Researcher: The target is a BMC domain-containing protein from Bacillota: MKGTALGLIETVGLTAAVTALDAACKTADVTLVGYEKVIGAGKAVSVAIQVVGEVAAVQAAVNAGAAAGGRVGKVLAARVIPRPHEEVDQLIKKFEKNLKKEEKKEE

The starting design is an 88-residue minibinder: QRKKSVKKILKPLLKILEKEPPKNPSDFAAALKGFDEAVEEDEDFDFNDPDFNEVFTAIMDIMESLASGKDGSDAFAEALDTIAKLLQ

Backbone model:
Amino acid sequence: MKGTALGLIETVGLTAAVTALDAACKTADVTLVGYEKVIGAGKAVSVAIQVVGEVAAVQAAVNAGAAAGGRVGKVLAARVIPRPHEEVDQLIKKFEKNLKKEEKKEE
Amino acid sequence: QRKKSVKKILKPLLKILEKEPPKNPSDFAAALKGFDEAVEEDEDFDFNDPDFNEVFTAIMDIMESLASGKDGSDAFAEALDTIAKLLQ
Repeated sequence: MKGTALGLIETVGLTAAVTALDAACKTADVTLVGYEKVIGAGKAVSVAIQVVGEVAAVQAAVNAGAAAGGRVGKVLAARVIPRPHEEVDQLIKKFEKNLKKEEKKEE
Repeated sequence: QRKKSVKKILKPLLKILEKEPPKNPSDFAAALKGFDEAVEEDEDFDFNDPDFNEVFTAIMDIMESLASGKDGSDAFAEALDTIAKLLQ
């Protein structure tokens, strides 16, 4: 468990989210486990993407993803949770509703 | 309301995707820029619209396929079918 972390990148809009996830996945060995539409006060959709992997991989992925996303749009948040708590597991479960068609890699 | 139909925003996206299917995540992100701008300009856009939720999922499926280095053709075809059905 100590090697497993959750990375979160929240962006304004889909363009920044796709760019951030692409950079994150190309930078380190992380797996997309969820994404969520976030309805904020602004007049745009915010998108939160969630990746998991070893702590160092997630840190590298989140840093690279936030940098790439920030070059094309606005990154609202970028966080790494080094050891997911039960509450974070529940969040991952909610996000899996958006991914239930594609999961062959996650265990 | 009468001016915030998800379908109004989906038509430009469908045209972009039909014309130049994205070959990589960067091209896909560029195609999504027009969609993001249209949503931002629509003050009454309903982010909880079930049709938007379907489109959001389809878009993210394309993104994951492309980011994984896969040929995105299958996910792309499924997304186009989803969007086309919503526009009927």

What is the site like?

Modeller: The binder's second and third helices, and the loop between them, cover a largely hydrophobic patch. It spans the target's helix from Leu14 to Asp22 and strands bearing Tyr35, Lys37, Val45 and Val47. All structures and outcomes here are computed, not measured.

Researcher: I'll spell out the binder's mutations, and three-letter names will mean target residues unless marked otherwise. Each candidate modifies the incumbent, the best design so far.

Take phenylalanine 47 to serine, asparagine 48 to valine, isoleucine 59 to methionine and aspartate 61 to tyrosine. The phenylalanine covers Ile39, Lys43, Ala44 and Val45, the isoleucine meets Leu14, and the others only graze the target.

Modeller: The predicted effect is neutral, so the incumbent stays. The serine keeps only a backbone hydrogen bond to Lys37, but the new valine reaches Ile39 and the binder's Phe45 meets Val45, perhaps compensating.

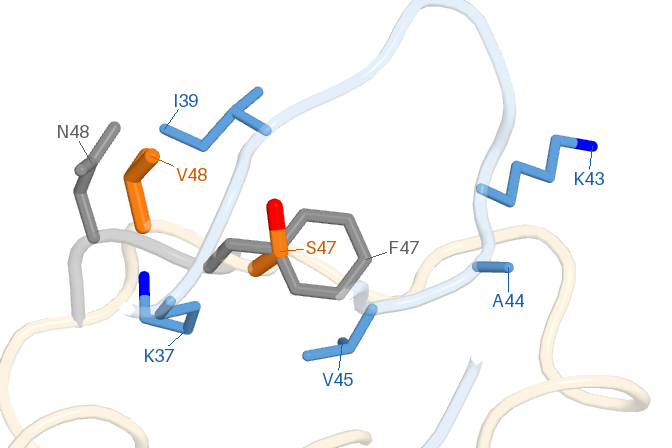
Phenylalanine 47 to serine and asparagine 48 to valine near Lys37, Ile39 and Val45, with old side chains gray, new ones orange and target residues blue. Throughout, dashed lines are the polar contacts of just the one model drawn; some don't hold up in repeat predictions, and the text doesn't count them.

Researcher: What about aspartate 36 to histidine? The aspartate lies against Gly13 and Leu14, hydrogen-bonding to the Leu14 and Thr15 backbone and the Thr15 side chain.

Modeller: That is a predicted loss, with no reliable placement of the binder. A small carboxylate suits the exposed backbone amides at a helix's start, and histidine probably cannot reproduce that cap.

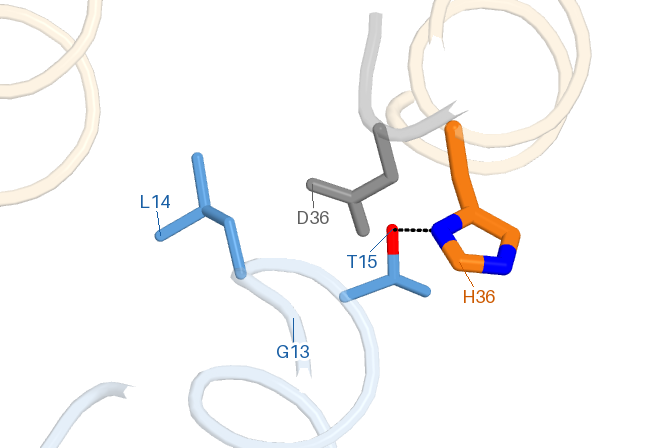
Aspartate 36 to histidine, beside Gly13, Leu14 and Thr15.

Researcher: And aspartate 36 to glutamine, phenylalanine 47 to tryptophan, phenylalanine 56 to tryptophan and threonine 57 to isoleucine? Phenylalanine 56 touches Leu14, Tyr35, Glu36, Lys37 and Val47; the threonine brushes Tyr35.

Modeller: This candidate is expected to be a weaker binder, and its pose is uncertain. Losing the cap could be responsible, but so could the bulkier rings.

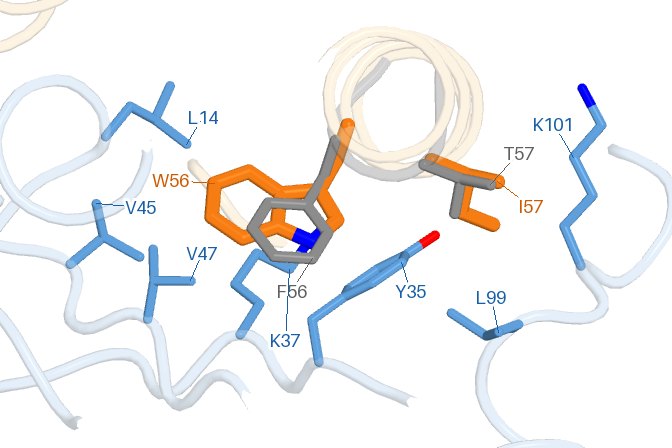
Phenylalanine 56 to tryptophan and threonine 57 to isoleucine, near Leu14, Tyr35 and Lys37.

Researcher: Aspartate 61 to tyrosine alone? The aspartate skims Tyr35 and Lys101.

Modeller: Predicted binding is about the same, and the incumbent stands. The tyrosine merely grazes Glu102 and Glu103, apparently too peripheral to matter.

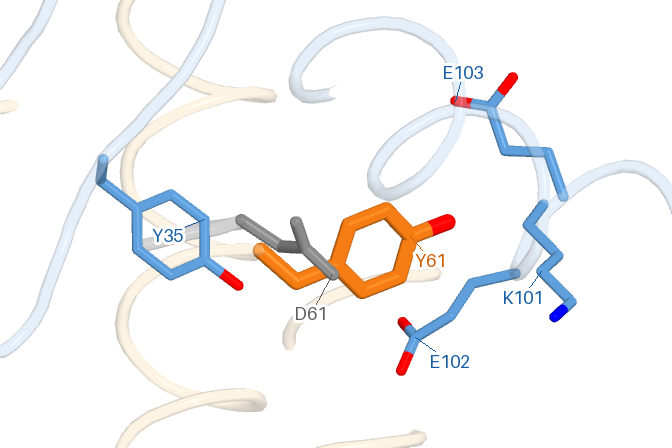
Aspartate 61 to tyrosine, with Tyr35, Lys101, Glu102 and Glu103.

Researcher: Consider aspartate 36 to glycine, phenylalanine 56 to methionine, methionine 63 to lysine and glutamate 64 to lysine. Methionine 63 rests on Val18 and Leu21, the glutamate on Leu32.

Modeller: A large predicted loss, without a dependable pose. Removing the cap and an aromatic ring while putting charge against hydrophobic residues offers several inseparable explanations.

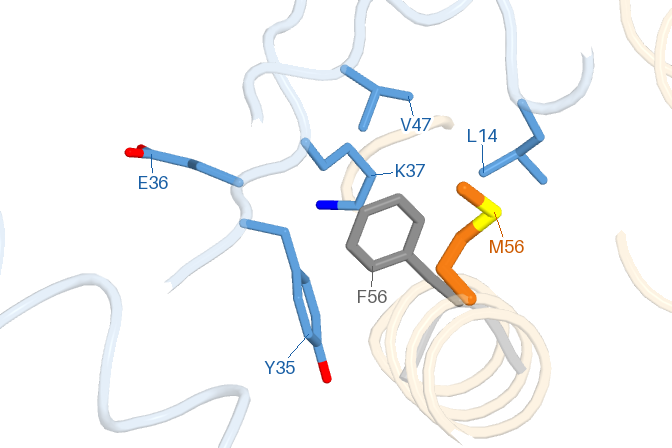
Phenylalanine 56 to methionine, overlaid on the earlier pose near Leu14, Lys37 and Val47.

Researcher: How about glycine 34 to proline, phenylalanine 47 to proline and glutamate 78 to aspartate? Only the phenylalanine has steady contacts, around Ile39 and Val45.

Modeller: It is a better predicted binder and becomes the incumbent. Proline 47 keeps the Lys37 backbone bond and touches Ile39, Lys43 and Val45, while the binder's Met60 gains Leu14. Proline may stiffen the loop, though no mutation is isolated.

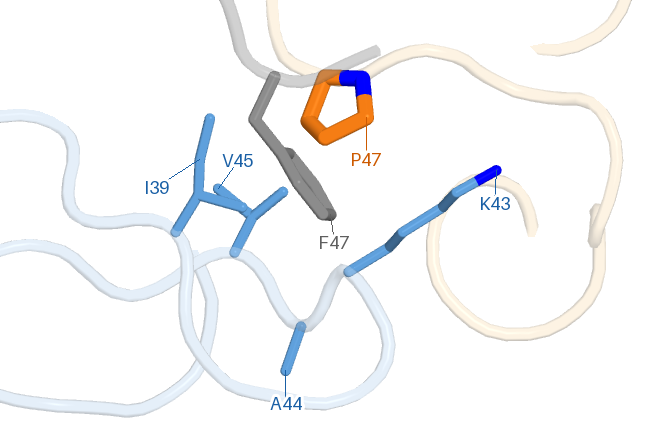
Phenylalanine 47 to proline, beside Ile39, Lys43, Ala44 and Val45.

Researcher: Aspartate 36 to threonine, at the residue capping Leu14 and Thr15?

Modeller: The predicted effect is negative. Threonine still hydrogen-bonds to Thr15, but the backbone bonds disappear, and neighbouring binder residues lose Leu14 and Val18. A hydroxyl seems a poor substitute for the carboxylate.

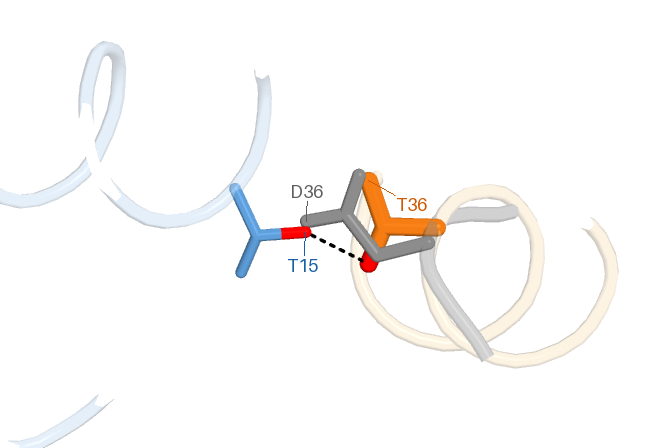
Aspartate 36 to threonine by Thr15, with the old binder overlaid on the new pose.

Researcher: Then aspartate 36 to leucine, valine 39 to methionine, proline 47 to asparagine and aspartate 61 to proline? The valine touches Val45, the proline sits by Ile39, and aspartate 61 now hydrogen-bonds to Tyr35.

Modeller: It is expected to be a much weaker binder, with no trustworthy pose. Leucine cannot cap a helix, and proline may distort the binder's third helix; either could contribute.

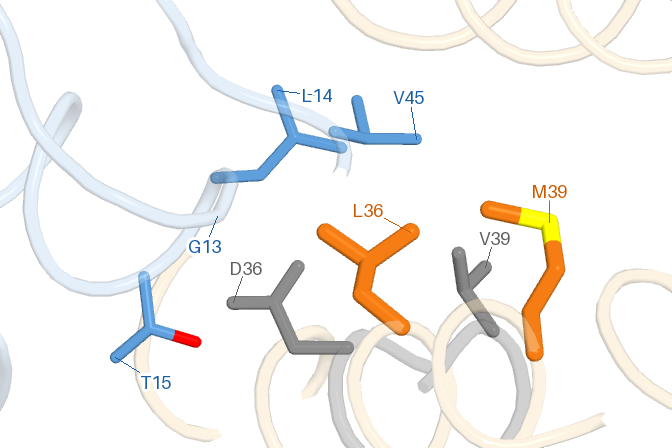
Aspartate 36 to leucine and valine 39 to methionine, overlaid on the earlier pose near Leu14, Thr15 and Val45.

Researcher: What does proline 25 to leucine do? The proline touches only Asp22.

Modeller: It brings a predicted gain and is carried forward. Leucine reaches Val18 and Leu21 as well as Asp22. Covering more of that helix's hydrophobic face probably outweighs the contacts lost elsewhere, with Leu14 and Tyr35.

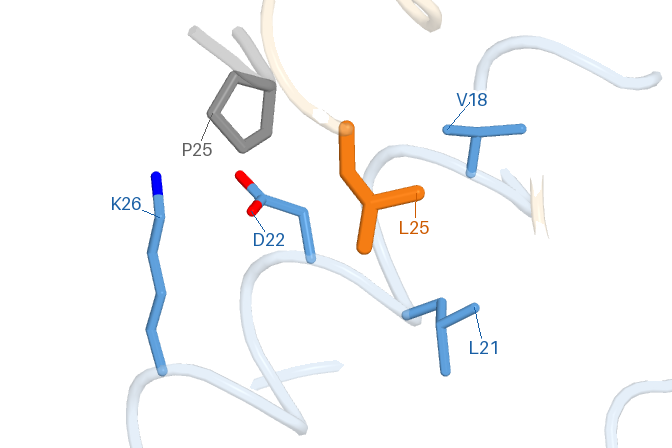
Proline 25 to leucine, with Val18, Leu21 and Asp22.

Researcher: Alanine 29 to tyrosine? The alanine nestles against Val18 and Thr19.

Modeller: That makes a far poorer predicted binder. The ring lies on Thr15 and Val72 instead, suggesting there is no room for it where the helices meet.

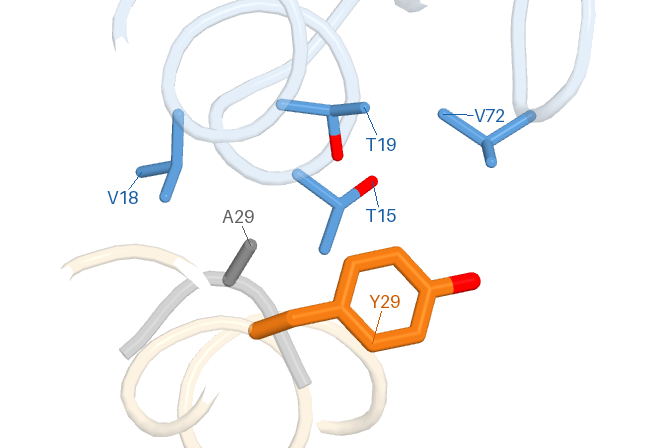
Alanine 29 to tyrosine, among Thr15, Val18, Thr19 and Val72.

Researcher: Take lysine 3 to arginine, glutamate 20 to asparagine, glutamate 64 to alanine and glycine 72 to alanine. Only glutamate 64 has lasting contacts, with Leu32 and Leu99.

Modeller: The predicted effect is positive, giving a new incumbent. Alanine 64 meets Phe95 and Leu99, and the binder's Asp61 and Met63 engage Tyr35. Removing charge from hydrophobic surroundings may help, as might steadier binder helices; the mutations share the credit.

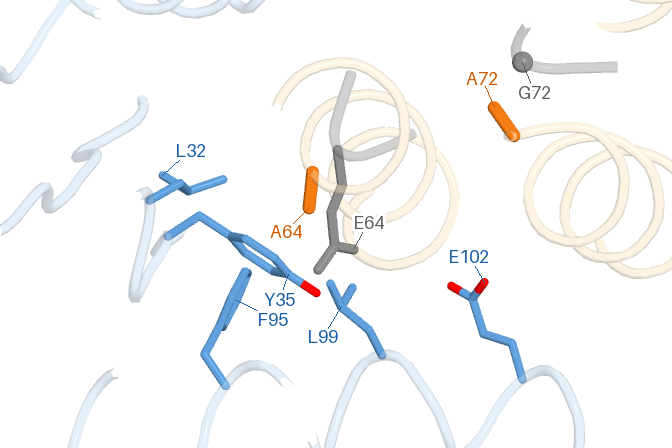
Glutamate 64 to alanine and glycine 72 to alanine, with Leu32, Phe95 and Leu99.

Researcher: Now alanine 29 to glutamate, aspartate 36 to proline and alanine 75 to serine. The first faces Val18 and Thr19, the second forms the cap, and the third touches nothing steadily.

Modeller: The predicted loss is large. Glutamate hydrogen-bonds to Thr19 but approaches the like-charged Asp22, while proline gives up the cap entirely. Both plausibly hurt.

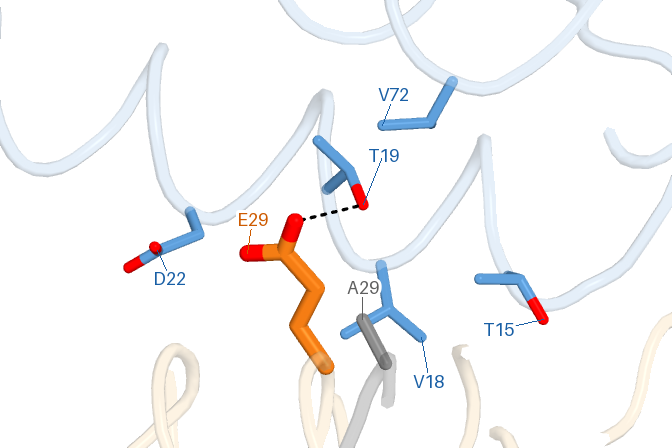
Alanine 29 to glutamate, near Val18, Thr19 and Asp22.

Researcher: Phenylalanine 56 to glutamine by itself? The ring currently lies across Glu36, Lys37 and Val47.

Modeller: This is expected to be a much weaker binder. Glutamine touches Leu14 and Lys37 but leaves Val47, and the binder's Phe52 loses Val45. The strands apparently need a broad nonpolar partner.

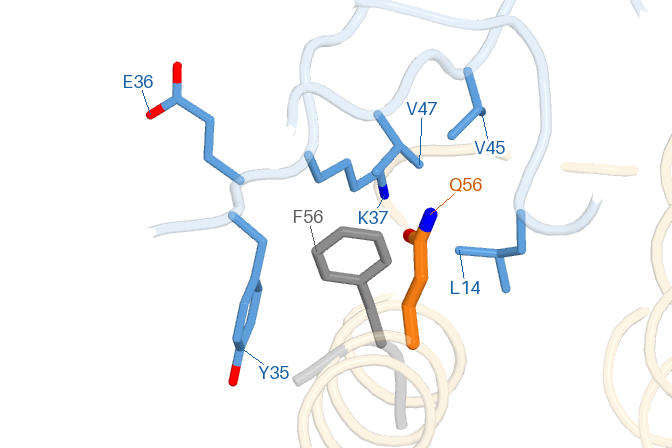
Phenylalanine 56 to glutamine, with Leu14, Glu36, Lys37 and Val47.

Researcher: And phenylalanine 56 to lysine, methionine 60 to valine and alanine 75 to lysine? The methionine bridges Leu14 and Tyr35; the alanine is off the interface.

Modeller: The predicted effect is strongly negative. Lysine 56 hardly reaches Tyr35 and Lys37, the valine loses Leu14, and the binder's Pro47 lets go of Lys37 and Ile39. Lysine 75 bonds to the Leu99 backbone, seemingly too little to replace that packing.

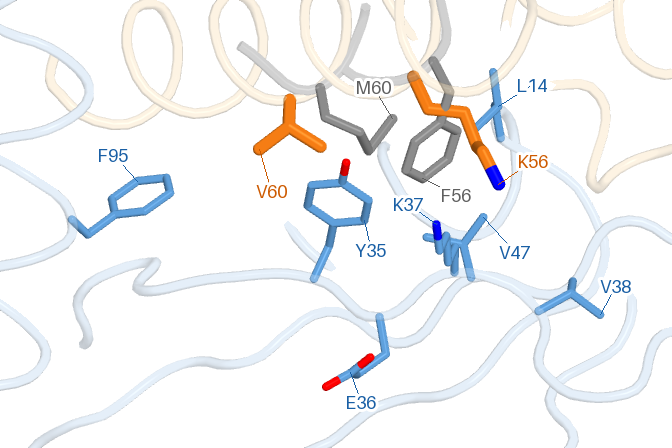
Phenylalanine 56 to lysine and methionine 60 to valine, near Leu14, Tyr35 and Lys37.

Researcher: What about glutamine 1 to serine, serine 26 to alanine, glutamate 54 to isoleucine and alanine 77 to glutamine? Serine 26 brushes Asp22 and Lys26, and the rest have no steady contact.

Modeller: It is expected to be a stronger binder and takes over as incumbent. Alanine 26 only grazes Asp22 and the others remain clear, so the contacts don't explain the gain.

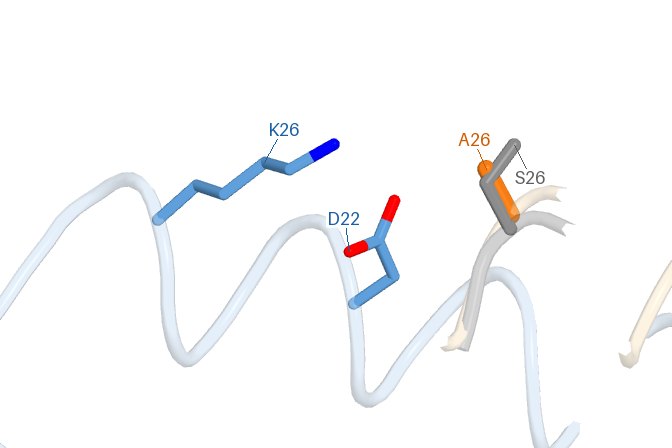
Serine 26 to alanine, beside Asp22 and Lys26.

Researcher: Leucine 25 to proline, lysine 33 to methionine, phenylalanine 35 to asparagine and aspartate 74 to leucine? Respectively, they touch Val18, Leu21 and Asp22; Thr15; Leu14; and Glu106.

Modeller: A much poorer predicted binder. Methionine keeps the backbone bond to Thr15, but proline retains only Asp22, asparagine scarcely reaches Leu14, and leucine 74 makes no steady contact. Lost hydrophobic cover is the likely cause, consistent with the earlier result at position 25.

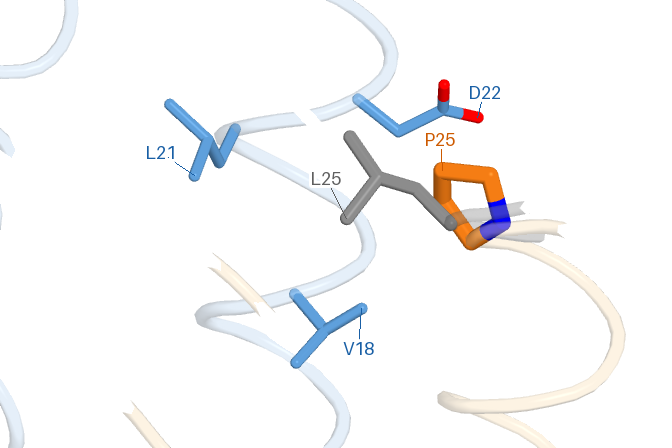
Leucine 25 to proline, with Val18, Leu21 and Asp22.

Researcher: Phenylalanine 52 to tyrosine, threonine 57 to aspartate and alanine 67 to tyrosine? The phenylalanine rests on Lys37 and Val45, the threonine skims Tyr35, and the alanine meets Leu21.

Modeller: That is a predicted loss. Tyrosine 52 keeps its partners, and the aspartate has none. Tyrosine 67 trades Leu21 for Cys25, Thr31 and Leu32, including a backbone hydrogen bond, while the binder's Ala64 loses Phe95. Its bulk may shift the helix, though the cause is unresolved.

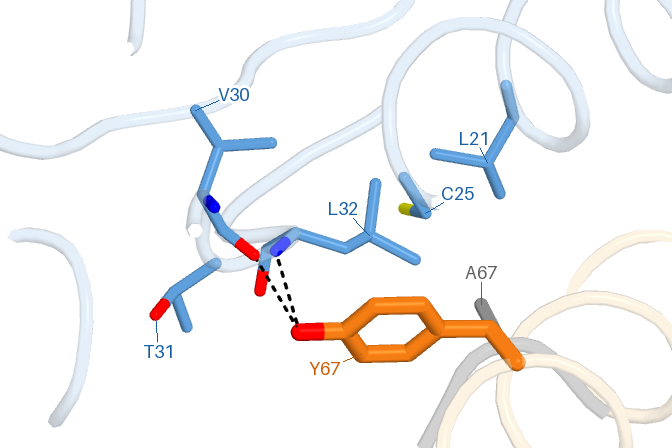
Alanine 67 to tyrosine, among Leu21, Cys25, Thr31 and Leu32.

Researcher: Aspartate 42 to glutamate, at a loop position with no steady contact?

Modeller: Predicted binding is essentially unchanged, so the incumbent stays. Glutamate keeps the charge and likewise stays off the target.

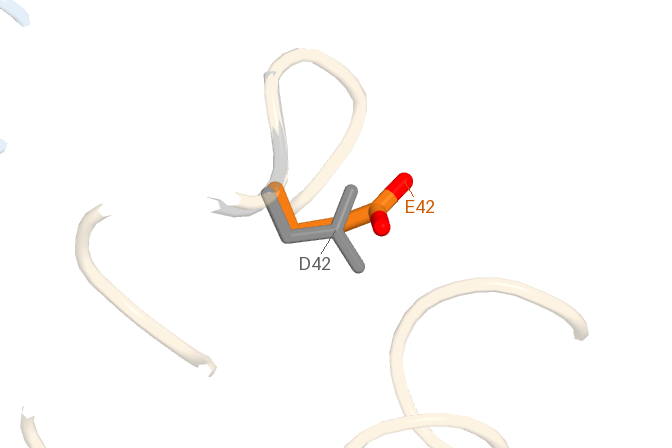
Aspartate 42 to glutamate, with no target residue close enough to draw.

Researcher: Which design comes out best, and what does this target want?

Modeller: The candidate that introduces alanine 26, a far better predicted binder than the start, with a confidently modelled interface: SRRKSVKKILKPLLKILEKNPPKNLADFAAALKPFDEAVEEDEDFDPNDPDFNIVFTAIMDIMASLASGKDASDAFQDALDTIAKLLQ

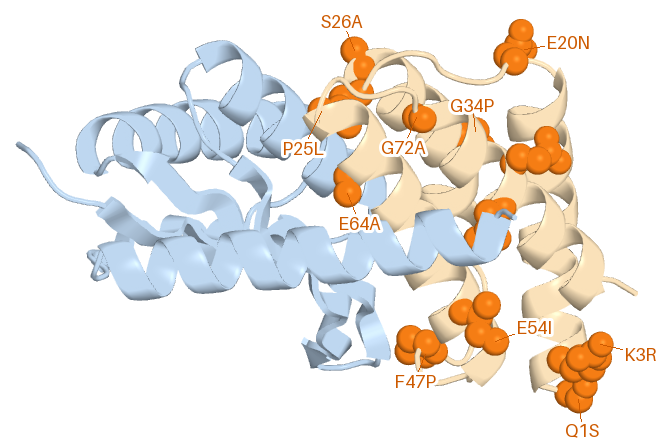
The final complex, target pale blue and binder pale orange, with side chains that differ from the start as orange spheres.

Modeller: The predictions favor aspartate at binder position 36 to cap the helix at Leu14 and Thr15, phenylalanine at 56 over the strands, and leucine at 25 against Val18 and Leu21. Position 29 should stay small. With less direct evidence, they favor hydrophobic side chains at 35, 60 and 63, proline at 47, and alanine at 64 and 67. Avoid replacing the cap, crowding position 29, or putting polar side chains where the binder covers Leu14 and Val47.